Student: The target is an OsmC-subfamily peroxiredoxin from Listeria fleischmannii: MHLKKVGEKIELQHETGNWPLIKEEGFSPVQITVAAVAACSAYVYAKLLDKKRIPYEDLDVDVSYEQDLEQAVHVIKKIDVNFQVKVAKEYQEKAEKAVHLVKNGCPVARSMHPDIQITEHVTFL

The starting antibody Fv, numbered sequentially along each chain, is: VH: EVQLVQSGAEVKKPGSSVKVSCKASGYTFTDSIMHWVRQAPGQGLEWIGEIEVEDDETKYNQKFKDRATLTVDKSTSTAYMELSSLRSEDTAVYYCARLDLLGEVQKFDVWGQGTLVTVSS VL: DIQMTQSPSSVSASVGDRVTITCKASQSIRNFLAWYQQKPGKSPKLLIYKVGNLQSGVPSRFSDSGSGTDFTLTISSLQPEDFATYFCQQLFSDPLTFGGGTKVEIK

Predicted starting complex, target first:
């Protein structure tokens, strides 16, 4: 994996196109970190639904975050991951219950500083 | 190392019940689903049901729903399958197999050694 | 219930032969399929899961392909230890179901 300074931006290099890790053209380093947590959490959730054989469609993820503005370095303070998924009513209770297992199975979330509050929720479509 | 060790062979009379145990070791028992599968002599494999260890949630193959009972004892890391109202066609080897809820992939890579249950007069 | 139809029910083969076993689901199971090897008196041994994923310790002469309803297990060059019964399984829908098995025997 290689990153290169290209002009005033750092790009993550990839065969299908480089990723400008700058807010104006793509996602900042903070945003990519938050997105990595959200994506990892979504993969874990989808696998849990599959393992429990809960049929689902249209898995989308909204993620929000807060930085601690009271420190000189504005570290990530909170990440909130909201799964949006279509699940038949008869399975919704079990699908919501599965959300609580996500944090235990997500290596990216588990690798974050323990002071970062990471929460997971589901909204049924 | 992950292991599932089952109770020994049993000989039962028609109309009675059997309870097969499956003791787990080498992993976090509560992070799993225990499945039960049987195989009659010379036959294929048949899924009986499953139990999610943490919350005792069960699913049964409809064929067994009225006769099979799956339970767990978290304190001994042991799963149990009880089959009631036994008939001669219930003669089979009964297997437990675990599914890891936190693992990367949906697979049954760990099976118990099997328990022969013989139902005869 | 999703029915898994496996063919052939048996095959007579020699060491070095290419063996192909098919498994057909009565409705789509996407790629939620596993293959097992079973020898007499033993529990099933997982070979391949989620189509294309070879279980650790399984020789590379075992491969599979397919998606949806039609799946194939291939043993590229049969070895003496490969004489066994093979089963497919769907892990997509309740109840979990298995193919009827294919016995691979020495010719």
């Amino acid at each position: 994996m290689h990153l290169k300074k290209v002009g005033e931006k750092i790009e993550l290099q990839h065969e299908t196109g480089n990723w400008p890790l700058i807010k104006e053209e793509g996602f900042s380093p903070v945003q990519i970190t938050v997105a990595a947590v959200a994506a990892c959490s979504a993969y874990v959730y989808a696998k849990l639904l599959d393992k429990k054989r809960i049929p689902y469609e249209d898995l989308d993820v909204d993620v929000s975050y807060e930085q601690d503005l009271e420190q000189a370095v504005h570290v990530i303070k909170k990440i909130d991951v909201n799964f949006q998924v279509k699940v038949a009513k008869e399975y919704q209770e079990k699908a919501e219950k599965a959300v609580h297992l996500v944090k235990n199975g997500c290596p990216v979330a588990r690798s974050m500083h323990p002071d970062i509050q990471i929460t997971e929720h589901v909204t049924f479509l | 190392e992950v292991q599932l060790v089952q109770s020994g062979a049993e000989v039962k009379k028609p109309g009675s019940s059997v309870k097969v145990s499956c003791k787990a070791s080498g992993y976090t028992f509560t992070d799993s689903i225990m499945h039960w599968v049987r195989q009659a002599p010379g036959q294929g494999l048949e899924w009986i049901g499953e139990i999610e260890v943490e919350d005792d949630e069960t699913k049964y193959n409809q064929k067994f729903k009225d006769r099979a009972t799956l339970t767990v004892d978290k304190s001994t890391s042991t799963a149990y399958m009880e089959l009631s109202s036994l008939r001669s066609e219930d003669t089979a080897v009964y297997y437990c197999a675990r599914l890891d809820l936190l693992g990367e992939v949906q697979k049954f890579d760990v099976w118990g050694q099997g328990t022969l249950v013989t139902v005869s007069s | 219930d999703i029915q898994m139809t496996q063919s052939p029910s048996s095959v007579s083969a020699s060491v070095g032969d290419r063996v192909t076993i098919t498994c057909k689901a009565s409705q789509s199971i996407r790629n939620f399929l596993a293959w097992y090897q079973q020898k007499p008196g033993k529990s099933p041994k997982l070979l391949i899961y989620k189509v294309g994923n070879l279980q650790s310790g399984v020789p590379s002469r075992f491969s599979d392909s397919g998606s949806g309803t039609d799946f194939t297990l291939t043993i590229s060059s049969l070895q003496p230890e490969d004489f066994a019964t093979y089963f497919c399984q769907q892990l997509f829908s309740d109840p979990l179901t298995f193919g009827g098995g294919t016995k691979v025997e020495i010719k």

Tutor: The structures, and whether each edit helps or hurts binding, are computed predictions that no measurement has confirmed.

Student: The first step is D94Q in the light chain (LC), where Asp94 forms a salt bridge with target Arg53. What happens?

Tutor: It is predicted to impair binding, so the starting design remains the parent. The variant cannot be placed reliably, but losing the charge opposite Arg53 is a plausible cause.

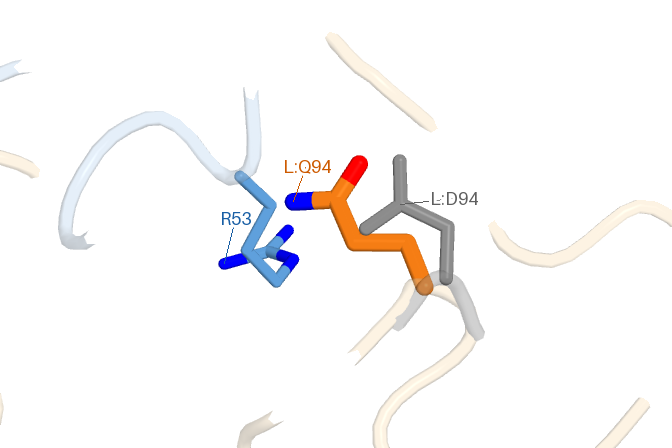
LC D94Q is overlaid on the parent's pose, with the old side chain gray, the new one orange and target Arg53 blue. These views use one predicted model apiece and draw its polar contacts as dashes; the description keeps to bonds found in a majority of the models.

Student: In the heavy chain (HC), Asp100 makes a backbone hydrogen bond to target Lys51. What about D100Y?

Tutor: That ranks far worse. No trustworthy pose emerges, so I can only suggest that the bulky ring disturbs the CDR-H3 loop shape that presents this backbone.

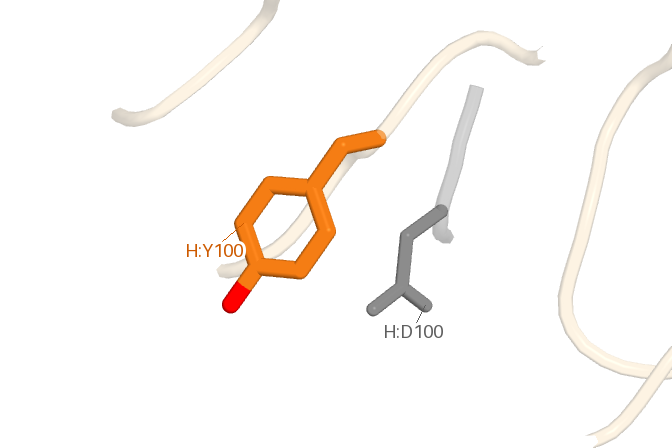
HC D100Y is overlaid on the parent's pose.

Student: HC E104D shortens an acid that pairs with target Lys47. Does length matter?

Tutor: Predicted binding is essentially unchanged, and the parent stays. Asp104 loses the salt bridge and only grazes target Lys51, suggesting that this ion pair contributes little overall.

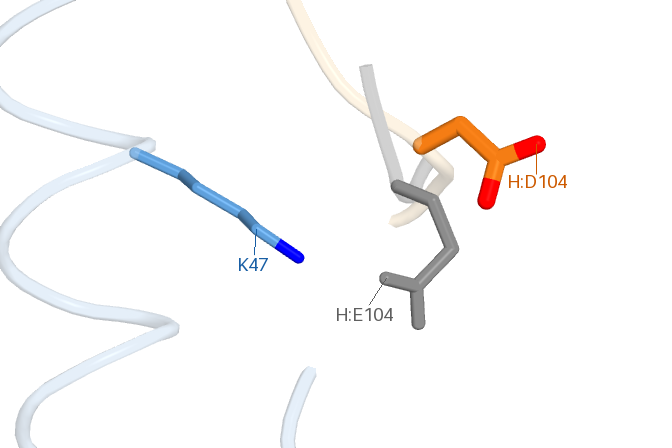
HC E104D is shown with target Lys47.

Student: Next is HC Q106E + LC L91G. Gln106 hydrogen-bonds to the backbone of target Asp50 and rests against Lys51, while Leu91 just brushes target Arg53.

Tutor: The modelled interface improves, and this becomes the parent. Glu106 lies against target Lys47 and Lys51, and Gly91 remains marginal to Arg53. An acid may suit those lysines enough to offset the nearby target Asp50, though neither edit can be credited alone.

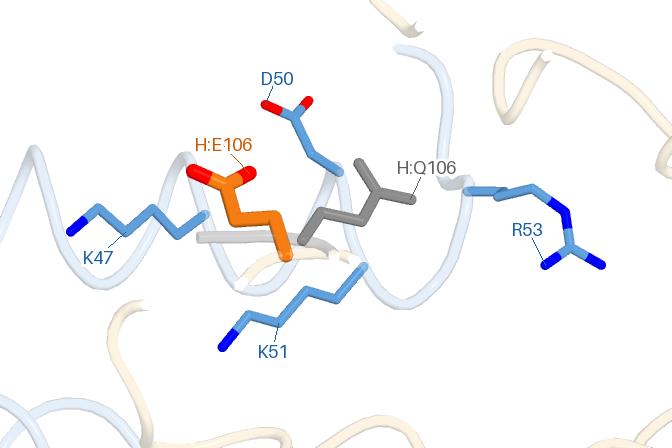
HC Q106E is shown with target Lys47, Asp50, Lys51 and Arg53.

Student: And HC V105Y + LC L96T? Val105 hardly reaches target Lys51, and Leu96 sits against target Arg53.

Tutor: The pair is computed to be strongly unfavorable. Tyr105 meets target Lys47, which HC Glu106 no longer touches, and Thr96 has no stable contact. Displacing Glu106, removing the nonpolar support for Arg53, or both could be responsible.

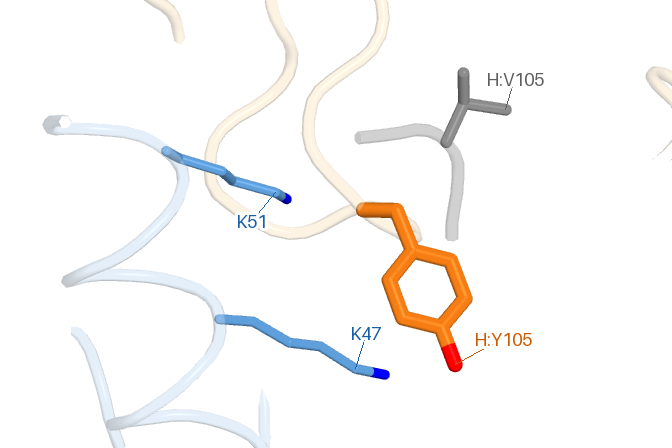
HC V105Y appears with target Lys47 and Lys51, with the parent overlaid on the new pose.

Student: HC E50P+L99F replaces Glu50, salt-bridged to target Arg53, and Leu99, which leans on target Lys51. How does it fare?

Tutor: It ranks far below the parent, with a pose too uncertain to read. Proline removes a charge and may distort the backbone, while phenylalanine may crowd Lys51; their effects cannot be separated.

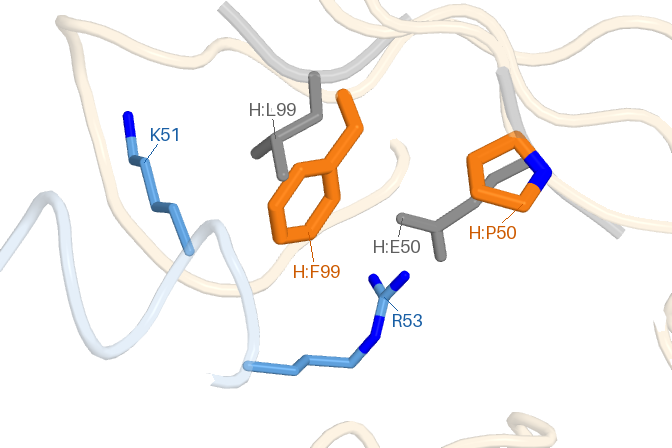
HC E50P+L99F is shown with target Lys51 and Arg53.

Student: What about HC T30I? Thr30, in CDR-H1, has no lasting contact with the target.

Tutor: It is expected to help, and it is carried forward. Ile30 makes no stable contact either, but HC Glu54 gains a hydrogen bond to target His100. The edit may act indirectly by repositioning the neighboring CDR-H2 loop.

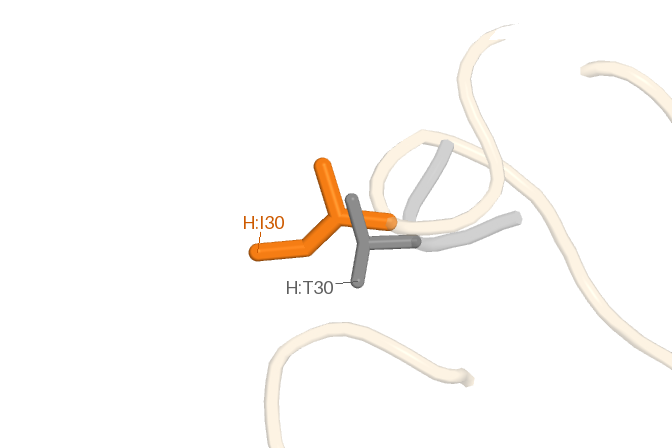
HC T30I is shown in close-up.

Student: Then comes HC L102F + LC G91R. Leu102 lies against the target's Leu101 and Asn104, and Gly91 grazes its Arg53.

Tutor: The modelled interface deteriorates sharply. Phe102 additionally reaches target Val44, Leu48 and Gly105, but Arg91 puts a positive charge beside Arg53. HC Leu101 loses its packing against target Lys51 and Lys52, and HC Glu54 loses its new hydrogen bond. Repulsion or a loop displaced by the ring could outweigh the added contacts.

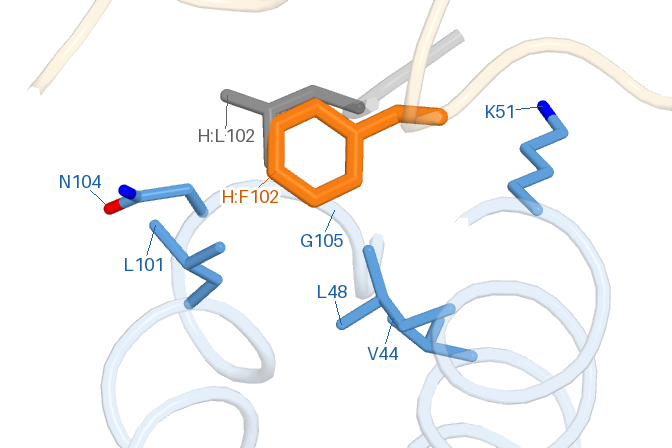
HC L102F is shown with target Val44, Leu48, Lys51, Leu101, Asn104 and Gly105.

Student: HC D56G removes a CDR-H2 side chain with no regular partner on the target. What is the result?

Tutor: The ranking hardly moves, and the edit is not kept. Gly56 also stays out of contact, so this acid seems dispensable.

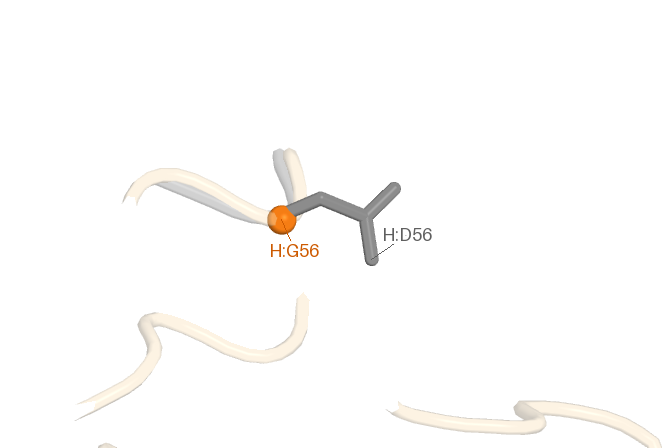
HC D56G is shown in close-up.

Student: What does HC V105W do, given that valine only brushes target Lys51?

Tutor: It is expected to hurt. Like tyrosine earlier, tryptophan settles against target Lys47 while HC Glu106 loses that contact. Both results fit a large ring competing with a more useful neighbor.

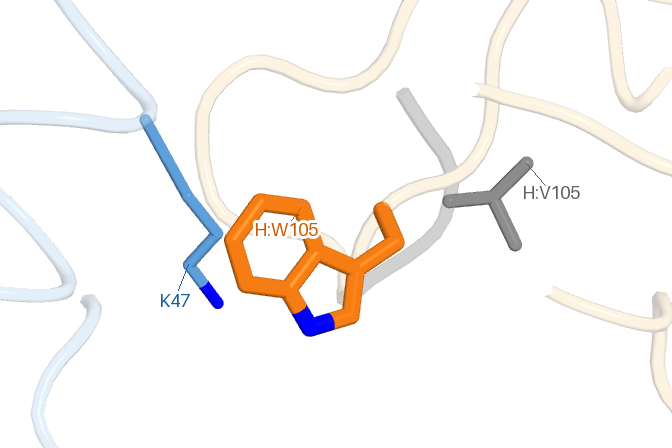
HC V105W is shown with target Lys47.

Student: LC D94I puts a nonpolar residue where aspartate pairs with target Arg53. How does that rank?

Tutor: Worse than the parent. Ile94 scarcely reaches Arg53. HC Asp31 gains contact with target Leu101, but HC Leu102 loses it, HC Glu57 stops packing against target Lys94, and HC Lys59 loses its hydrogen bond to the target Lys52 backbone. The salt bridge may help orient the wider interface.

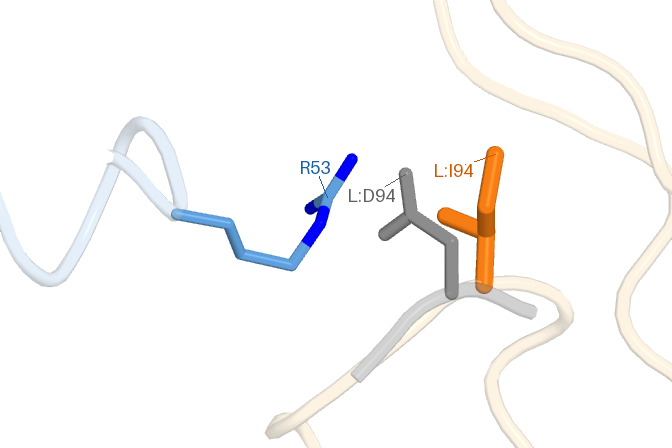
LC D94I is shown with target Arg53.

Student: And HC D100T + LC D94E? These aspartates supply, respectively, a backbone hydrogen bond to target Lys51 and the bridge to Arg53.

Tutor: Together they are predicted to impair binding. Both interactions survive, Glu94 also rests against Arg53, and HC Val105 gains a backbone hydrogen bond to Lys51. The contacts do not explain this result.

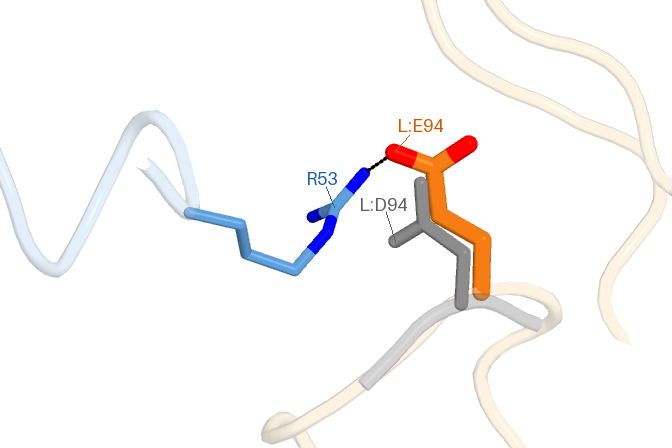
LC D94E is shown with target Arg53.

Student: HC K107G changes a CDR-H3 lysine that has no persistent target contact. What follows?

Tutor: It is computed to be favorable and gives the new parent. Gly107 does not engage the target either, but HC Val105 gains a backbone hydrogen bond to target Lys51. Glycine may let the loop settle, or removing a positive charge may suit this lysine-rich site. The same bond appears in the preceding step, so it alone does not guarantee a gain.

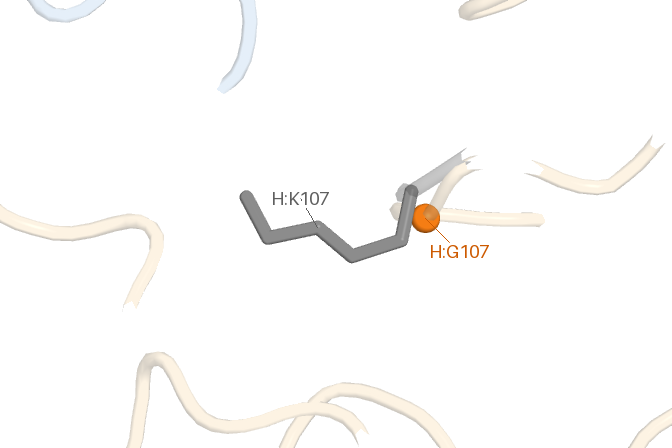
HC K107G is shown in close-up.

Student: What about HC E52W, where glutamate forms a salt bridge with target Lys52?

Tutor: Predicted binding is greatly impaired. Trp52 contacts target Lys51, Lys52 and Leu101, HC Glu57 takes over the bridge, and LC Asp94 adds packing against target Arg53. However, HC Leu99 loses its packing against Lys51, as does HC Leu101 against target Leu48 and Lys51. The ring probably intrudes on the fit of CDR-H3.

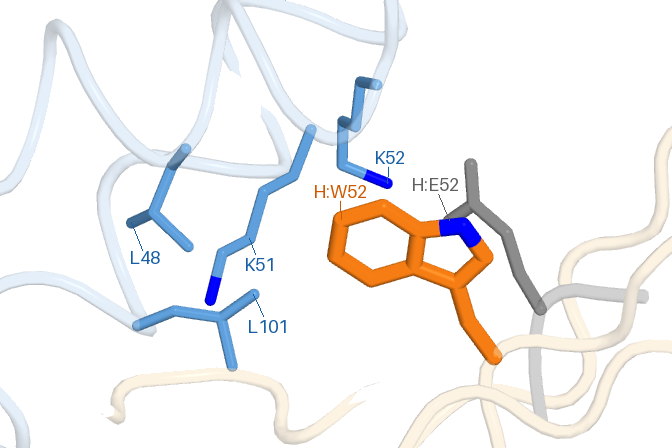
HC E52W is shown with target Leu48, Lys51, Lys52 and Leu101.

Student: LC K50M replaces a lysine paired with target Asp50. What is the effect?

Tutor: It is computed to be about neutral, so the parent stands. Met50 only skims Asp50. Perhaps the salt bridge barely repays the cost of drawing its charges out of water.

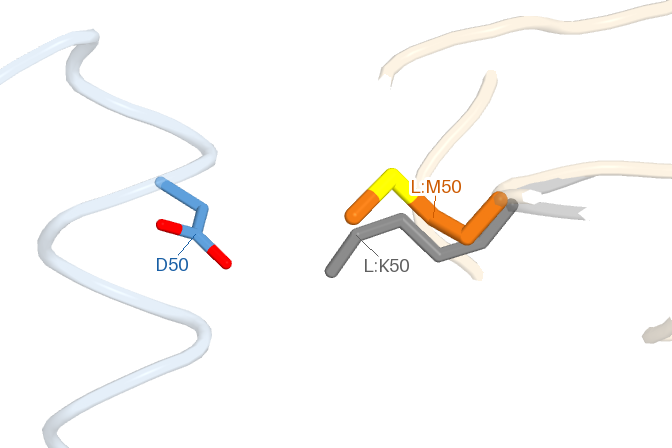
LC K50M is shown with target Asp50.

Student: And HC H35D+L102M? His35 grazes target Arg53, while Leu102 now covers target Leu101, Asn104 and Gly105.

Tutor: It ranks about level with the parent and is not adopted. Asp35 finds no stable partner, and Met102 keeps the Leu101 and Asn104 contacts. Methionine may be a fair substitute for leucine, though the two edits could offset each other.

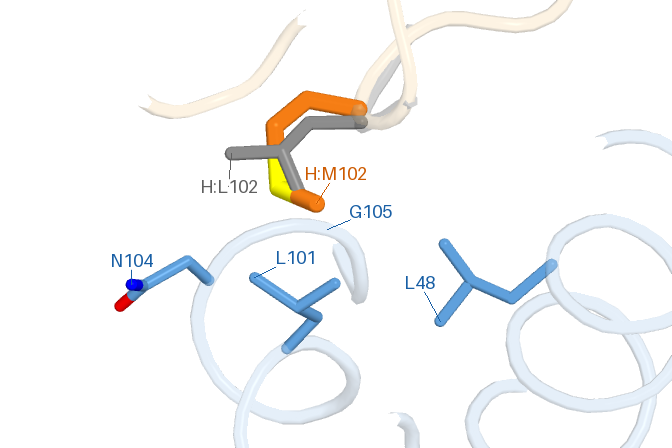
HC L102M is shown with target Leu48, Leu101, Asn104 and Gly105.

Student: Which design is best overall?

Tutor: The one carrying HC T30I+Q106E+K107G and LC L91G. It ranks far better than the start, and its interface is predicted with confidence: VH: EVQLVQSGAEVKKPGSSVKVSCKASGYTFIDSIMHWVRQAPGQGLEWIGEIEVEDDETKYNQKFKDRATLTVDKSTSTAYMELSSLRSEDTAVYYCARLDLLGEVEGFDVWGQGTLVTVSS VL: DIQMTQSPSSVSASVGDRVTITCKASQSIRNFLAWYQQKPGKSPKLLIYKVGNLQSGVPSRFSDSGSGTDFTLTISSLQPEDFATYFCQQGFSDPLTFGGGTKVEIK

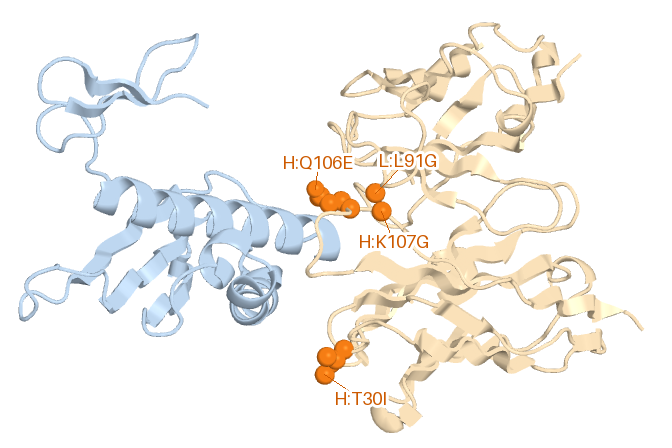
The final complex shows the target in pale blue and the binder in pale orange, with side chains changed from the start as orange spheres.

Student: What does this target want from a binder?

Tutor: The predictions favor a CDR-H3 fitted around target Lys51. HC Asp100, Leu101, Gly103 and Val105 offer it backbone hydrogen bonds, and HC Leu99 and Leu101 provide aliphatic packing. HC Leu102 covers the patch at target Leu101, Asn104 and Gly105, where methionine may also serve.

Around that core, they favor acids facing the target's basic residues: HC Glu50 and LC Asp94 at Arg53, HC Glu52 at Lys52, HC Glu57 at Lys94, and HC Glu106 by Lys47 and Lys51. LC Leu96 gives Arg53 nonpolar support. The salt bridges from HC Glu104 and LC Lys50 appear less important, while HC Ile30 and Gly107 are expected to help without direct contact.

They argue against aromatic rings at HC 52, 100 and 105, and against neutralizing LC Asp94. With less certainty, because those edits come in pairs, they also disfavor proline at HC 50, phenylalanine at HC 99 or 102, arginine at LC 91 and threonine at LC 96. Extra contact seems a poor trade when it disrupts the packing of CDR-H3.